Nanobody design against a DUF2170 family protein

The target is a DUF2170 family protein from Pseudomonadota, possibly a single domain of it: MENEAMSQQWTTKALYDAINATEEFPHREHLTLTLEHGTDPSISLELASYGDLHVHLAASGEQVFVSTVLCHADQVDDRAGFNDACLRLNPHNPLSNIGITTVGDEDVYTIFGELSSRSPLSNIIEEILVLAHNTIRAAHELKSFIH

The starting nanobody, numbered sequentially along its chain, is: QVQLVESGGGLVQAGGSLRLSCAASGNIDIIVQMGWYRQTPGSQRELVATINMLPLASAGNTNYVDSVKGRFTISGDNAKNTVYLQMSSLKPEDTAVYYCNLLDFDSARPEIYEYWGQGTQVTVSS

All structures and changes in binding are computed, not measured.

1. P55R in CDR2 and I112A in CDR3 are together predicted to impair binding. The proline rests on target A139 and K143, and the isoleucine on target Y50. Their replacements only graze the target, and the binder shifts. Arginine may be unwelcome near a lysine, and alanine is probably too short to cover the tyrosine ring. The starting design remains the running best.

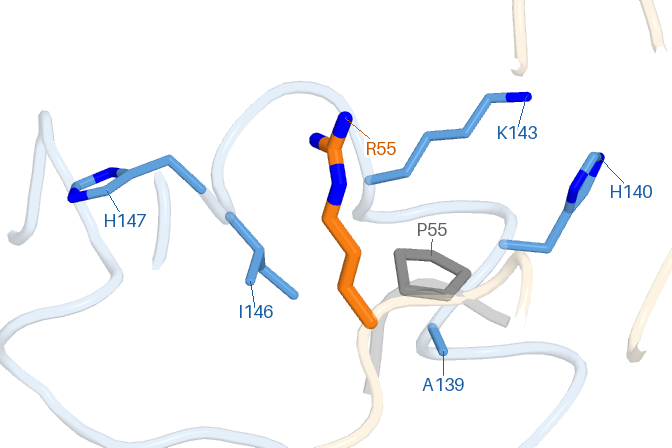
P55R near target A139, K143 and I146, with the old side chain gray, the new one orange and target residues blue. Here and below, any dashes link polar atoms that lie close in one sampled model; the text goes by what most predictions agree on, which may be fewer bonds.

2. The CDR1 mutations I30L and V32A are predicted to be very harmful. L30 keeps the isoleucine's contact with target H140 but loses target I136, while A32 gives up the valine's contacts with target Y50 and I136. Both positions thus withdraw from the same hydrophobic side chain, which may explain the cost. Neither mutation is kept.

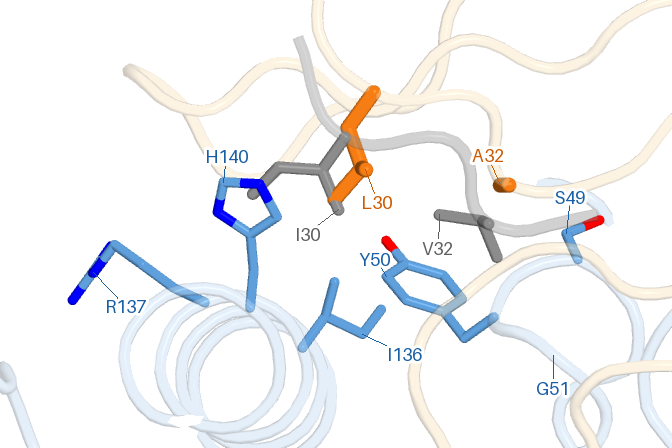
I30L and V32A beside target Y50, I136 and H140.

3. Combining P55E with F105W is predicted to impair binding greatly. E55 still lies against target K143 but leaves target A139. In CDR3, W105 meets target H133 and I136 just as phenylalanine does, yet binder P110 loses its contact with that histidine. The larger ring may disturb the loop, and the pair is dropped.

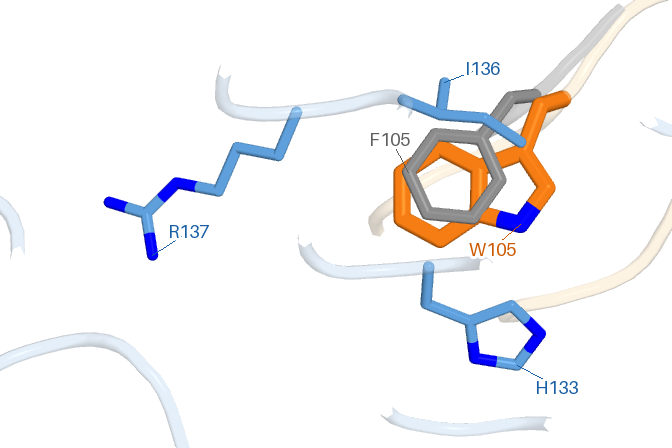
F105W beside target H133, I136 and R137.

4. S58V and I112V are predicted to improve binding. V58 trades the serine's hydrogen bond to the backbone of target G51 for packing against target D52, and V112 retains target Y50 despite being shorter. Elsewhere, binder Q33 switches its hydrogen bond from target A48 to D52, while binder L54 and P55 reach target H140 and I146, respectively. The gain may come from this resettling, and cannot be assigned to either mutation. This design becomes the running best.

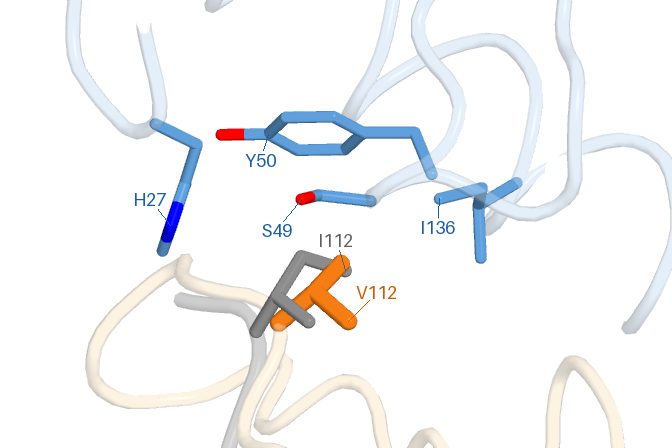
I112V near target H27, S49 and Y50.

5. The pair I30T and F105I is predicted to impair binding severely. In the running best, I30 lies on target H140, and F105 covers target H133 and I136. The mutant has no reliable modelled pose, so its contacts cannot be read. Losing hydrophobic surface and an aromatic ring along one target helix is a plausible cause. Both mutations are discarded.

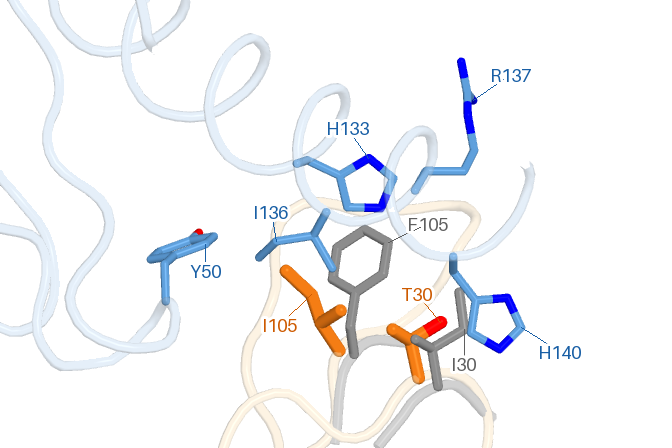
F105I and I30T with target H133, I136 and H140.

6. V32M with L103S is predicted to be harmful. Methionine keeps the valine's contact with target I136 and adds target Y50 and G51, but the small, polar S103 loses the leucine's hold on target S49. That loss, or the cost of fixing a flexible methionine in place, may outweigh the added packing. The running best is unchanged.

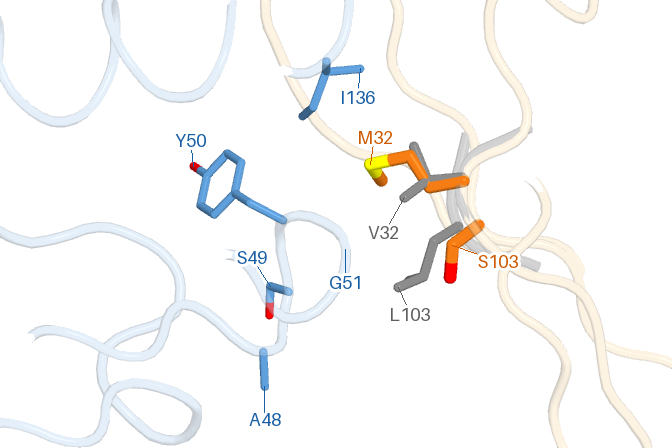
V32M and L103S near target S49, Y50, G51 and I136.

7. N52Q and the reversion V58S are predicted to be helpful. N52 now only brushes target G51, whereas the longer glutamine hydrogen-bonds to its backbone. S58 exchanges the valine's packing on target D52 for backbone-to-backbone hydrogen bonds with target H54 and V69, both in strands, and its hydroxyl also bonds to the V69 backbone. The starting serine lacks these bonds, so they seem to depend on the surrounding residues too. Both mutations enter the running best.

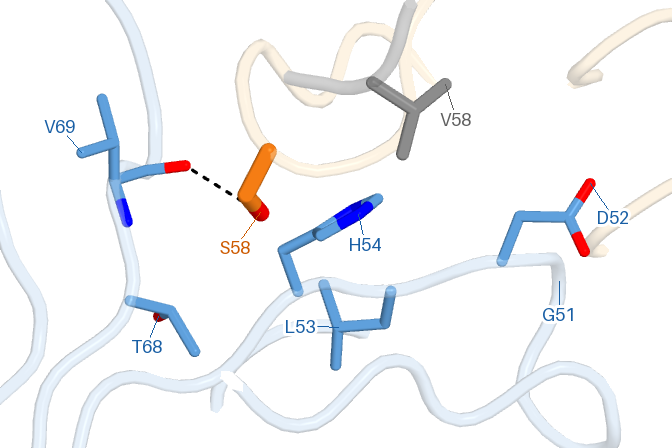
V58S beside target D52, H54 and V69.

8. A large loss is predicted for F105L and V112L. Both leucines keep their predecessors' partners, with L105 adding target Y50 and L112 adding target H27 and S49. However, the binder moves: its V32 leaves target I136, and its Q33 loses target G51 and D52. The new CDR3 shapes appear to gain local contact at the expense of CDR1, and neither is retained.

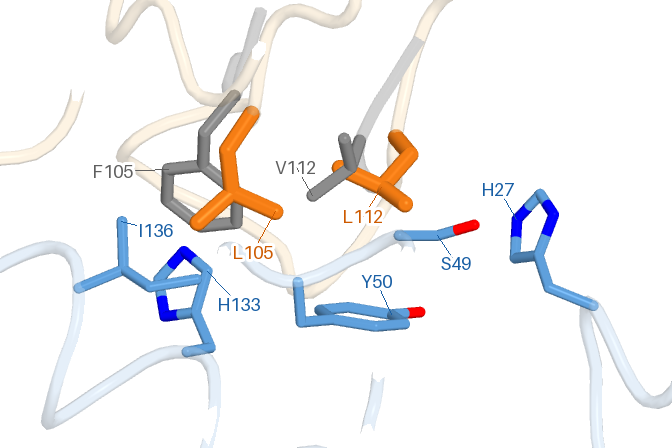
F105L and V112L among target H27, S49, Y50, H133 and I136.

9. L56I and P110N are predicted to improve binding. Like leucine, I56 touches target T135 and A139, but it exchanges target L70 for I136, on the same helix. N110 preserves the proline's packing on target H133, adds a hydrogen bond to it through the binder backbone, and hydrogen-bonds to target R137. Asparagine plausibly suits this polar stretch better than proline, though either mutation could supply the gain. The pair is carried into the running best.

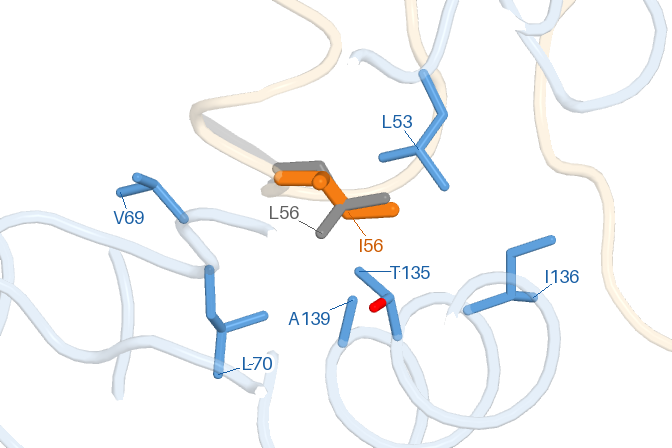
L56I near target L70, T135, I136 and A139.

10. S58L together with L103A is predicted to be very harmful. Leucine loses the serine's hydrogen bonds with target H54 and V69 and makes only glancing contact, while binder I56 slips off target T135 and A139. Position 103 is marginal both before and after, so disruption of CDR2 is the likelier cause. The running best stands.

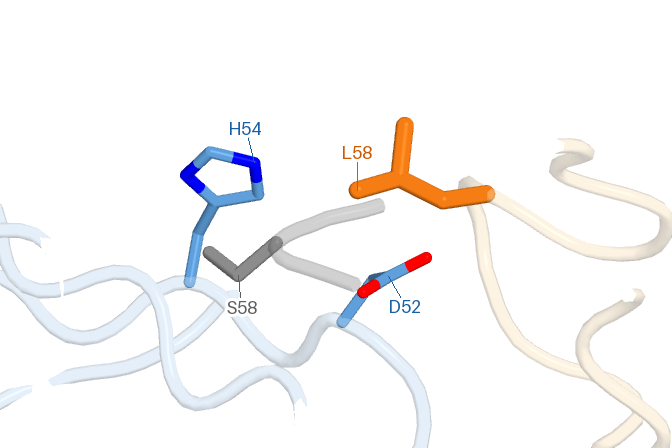
S58L near target D52 and H54, with the old binder laid onto the new pose.

11. P55E and L103I are predicted to be harmless, with binding about unchanged. E55 keeps the proline's contact with target I146 but loses target K143, and I103 settles against target S49, which leucine only skims. Glutamate is tolerated here, which points toward F105W as the problem in trial 3, although the backgrounds differ. With no clear gain, neither mutation is adopted.

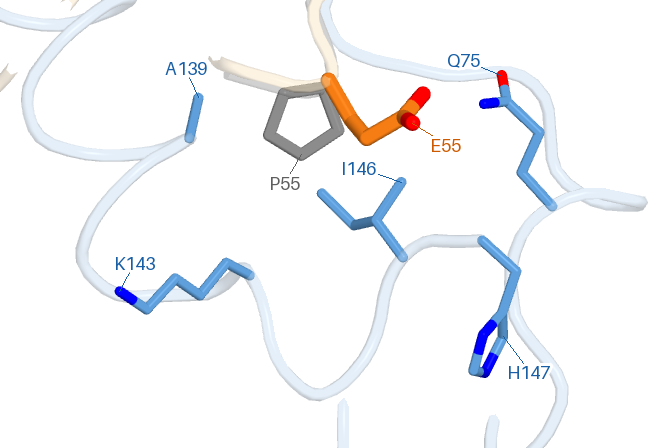
P55E near target A139, K143 and I146.

12. V32I and S58N are predicted to impair binding. Isoleucine touches target I136 as valine does, but asparagine has no lasting target contact in place of the serine's bonds to target H54 and V69. Binder Q33 also loses its bond to target D52. Polarity alone seems insufficient at 58, where the serine's small size may matter. The pair is rejected.

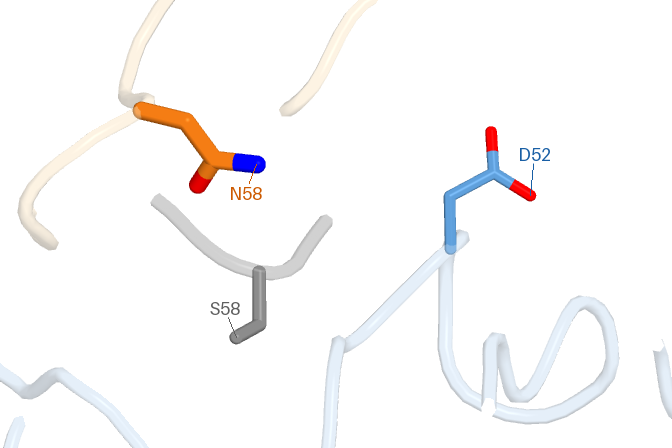
S58N near target D52, with the old binder laid onto the new pose.

13. Introducing A57F and N110Y is predicted to impair binding sharply. A57 pairs its backbone with target V69 and L70, whereas F57 abandons that pairing to lie against target L53, T135 and A139. Y110 keeps target H133 and reaches target P94 and N134, but loses the bond to target R137. The added aromatic packing apparently cannot replace the lost hydrogen bonds, and the running best stays.

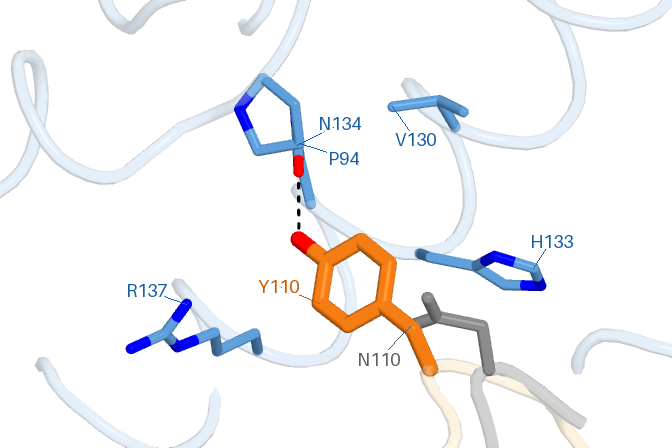
N110Y near target P94, H133, N134 and R137.

14. I56H with A57Y is predicted to be very harmful. Histidine makes only faint contacts where isoleucine fits against target T135, I136 and A139. Y57 keeps the backbone bond to target L70 and gains one to the target D52 backbone, but loses target V69, and binder S58 detaches from target H54. The two rings probably keep the loop from lying close. Neither is kept.

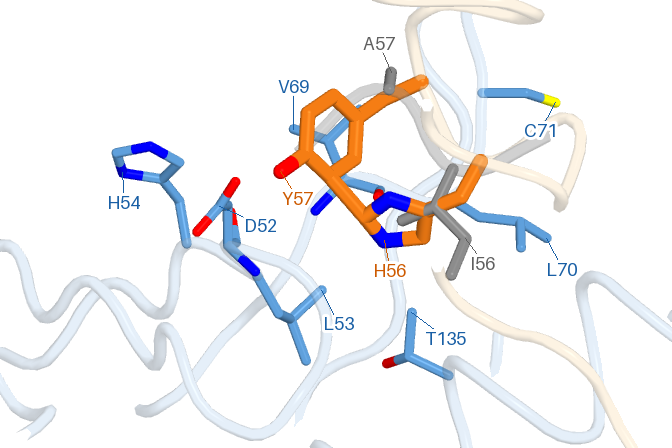
A57Y and I56H near target D52, H54, V69, L70 and T135.

15. The mutations A57R and A59D are predicted to impair binding. R57 stays bonded to target L70 and extends to target Q75, but gives up target V69. D59 loses the alanine's contact with target L53, a poor partner for a charged group. Binder S58 again leaves target H54, suggesting that its bonds depend on small neighbors. The running best is retained.

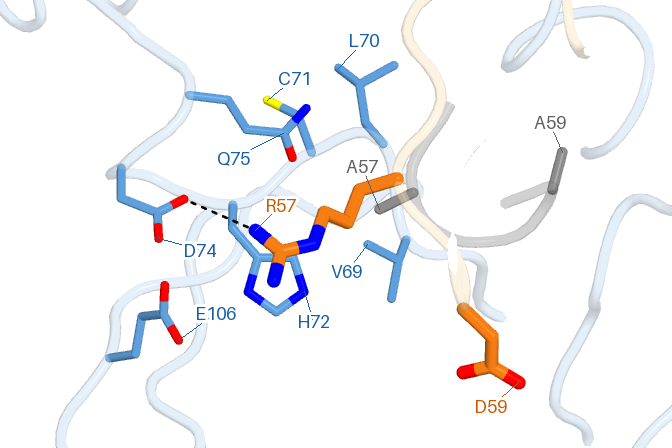
A57R and A59D near target V69, L70 and Q75.

16. Q52S and V112Q are predicted to be very harmful. Serine still bonds to the backbone of target G51, and Q112 keeps target Y50 while adding a bond to the target S49 backbone. These local contacts do not explain the loss. The binder does shift, however, and its Q33 returns from target G51 and D52 to A48, so a changed overall fit may be responsible. Both mutations are set aside.

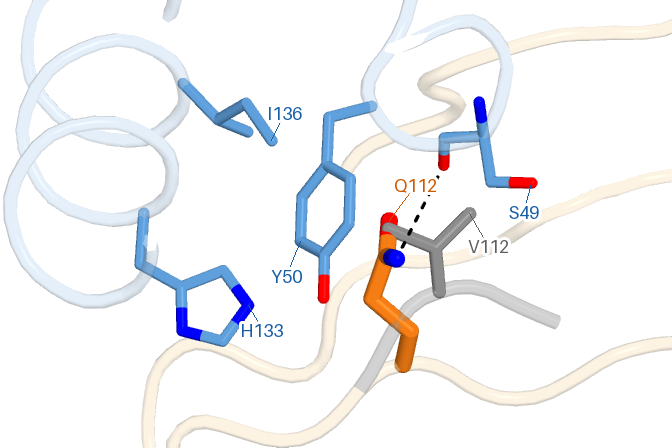
V112Q near target S49, Y50 and I136.

17. L54W and I56Q are predicted to impair binding greatly. Tryptophan keeps the leucine's contacts with target I136 and A139, loses target H140, and spreads to target L53 and T135. Q56 leaves the helix that isoleucine covers, turning to target V69 and L70, and binder S58 loses its bonds to target H54. The bulky ring may displace its neighbor, or glutamine may suit the largely nonpolar patch poorly. The pair is not kept.

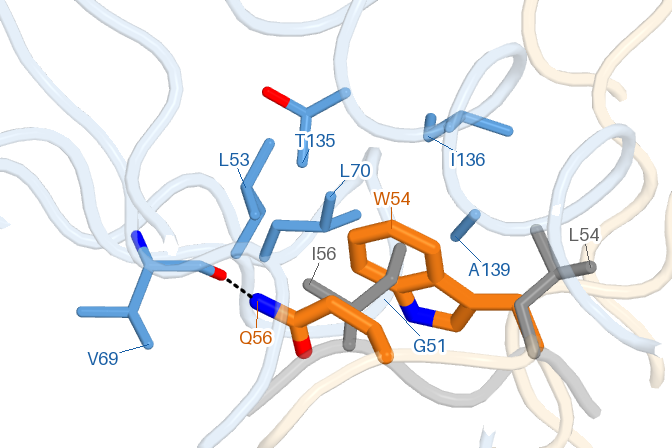
L54W and I56Q near target L53, V69, L70, T135, I136 and A139.

The best design overall comes from trial 9 and carries N52Q, L56I, P110N and I112V. It is predicted to bind far better than the start, with a confidently modelled interface. Its sequence is: QVQLVESGGGLVQAGGSLRLSCAASGNIDIIVQMGWYRQTPGSQRELVATIQMLPIASAGNTNYVDSVKGRFTISGDNAKNTVYLQMSSLKPEDTAVYYCNLLDFDSARNEVYEYWGQGTQVTVSS

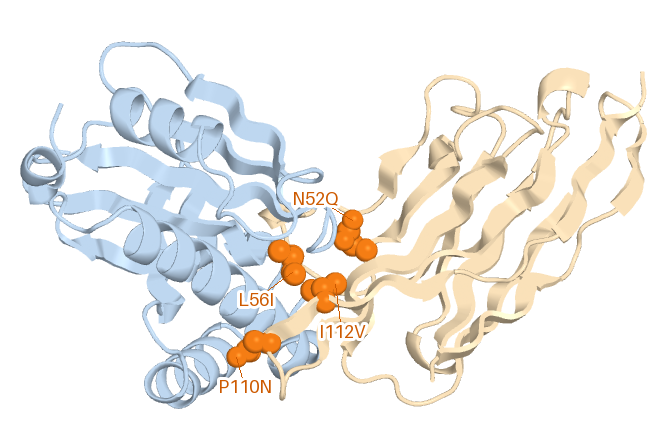
The whole final complex, with the target pale blue, the binder pale orange and side chains that differ from the start as orange spheres.

The predictions favor hydrophobic cover for the target helix around I136, A139 and H140, supplied by binder I30, V32, L54 and I56. Phenylalanine is preferred at binder 105, against target H133 and I136, and asparagine at 110 offers a hydrogen bond to target R137.

Along the target strands, they favor small residues at binder 57 to 59: alanine and serine pair their backbones with target H54, V69 and L70, and a further alanine meets target L53. At the neighboring target loop, glutamines at binder 33 and 52 hydrogen-bond to target D52 and G51, while a compact valine at 112 rests on target Y50. Binder 55 and 103 appear to allow some variation.

The modelled results argue against bulky or charged residues at binder 57 to 59, polar residues at 56, and replacing F105. Because mutations come in pairs, these preferences remain inferences. Added packing is repeatedly predicted to be a poor trade when it moves the binder or breaks the backbone pairing of CDR2.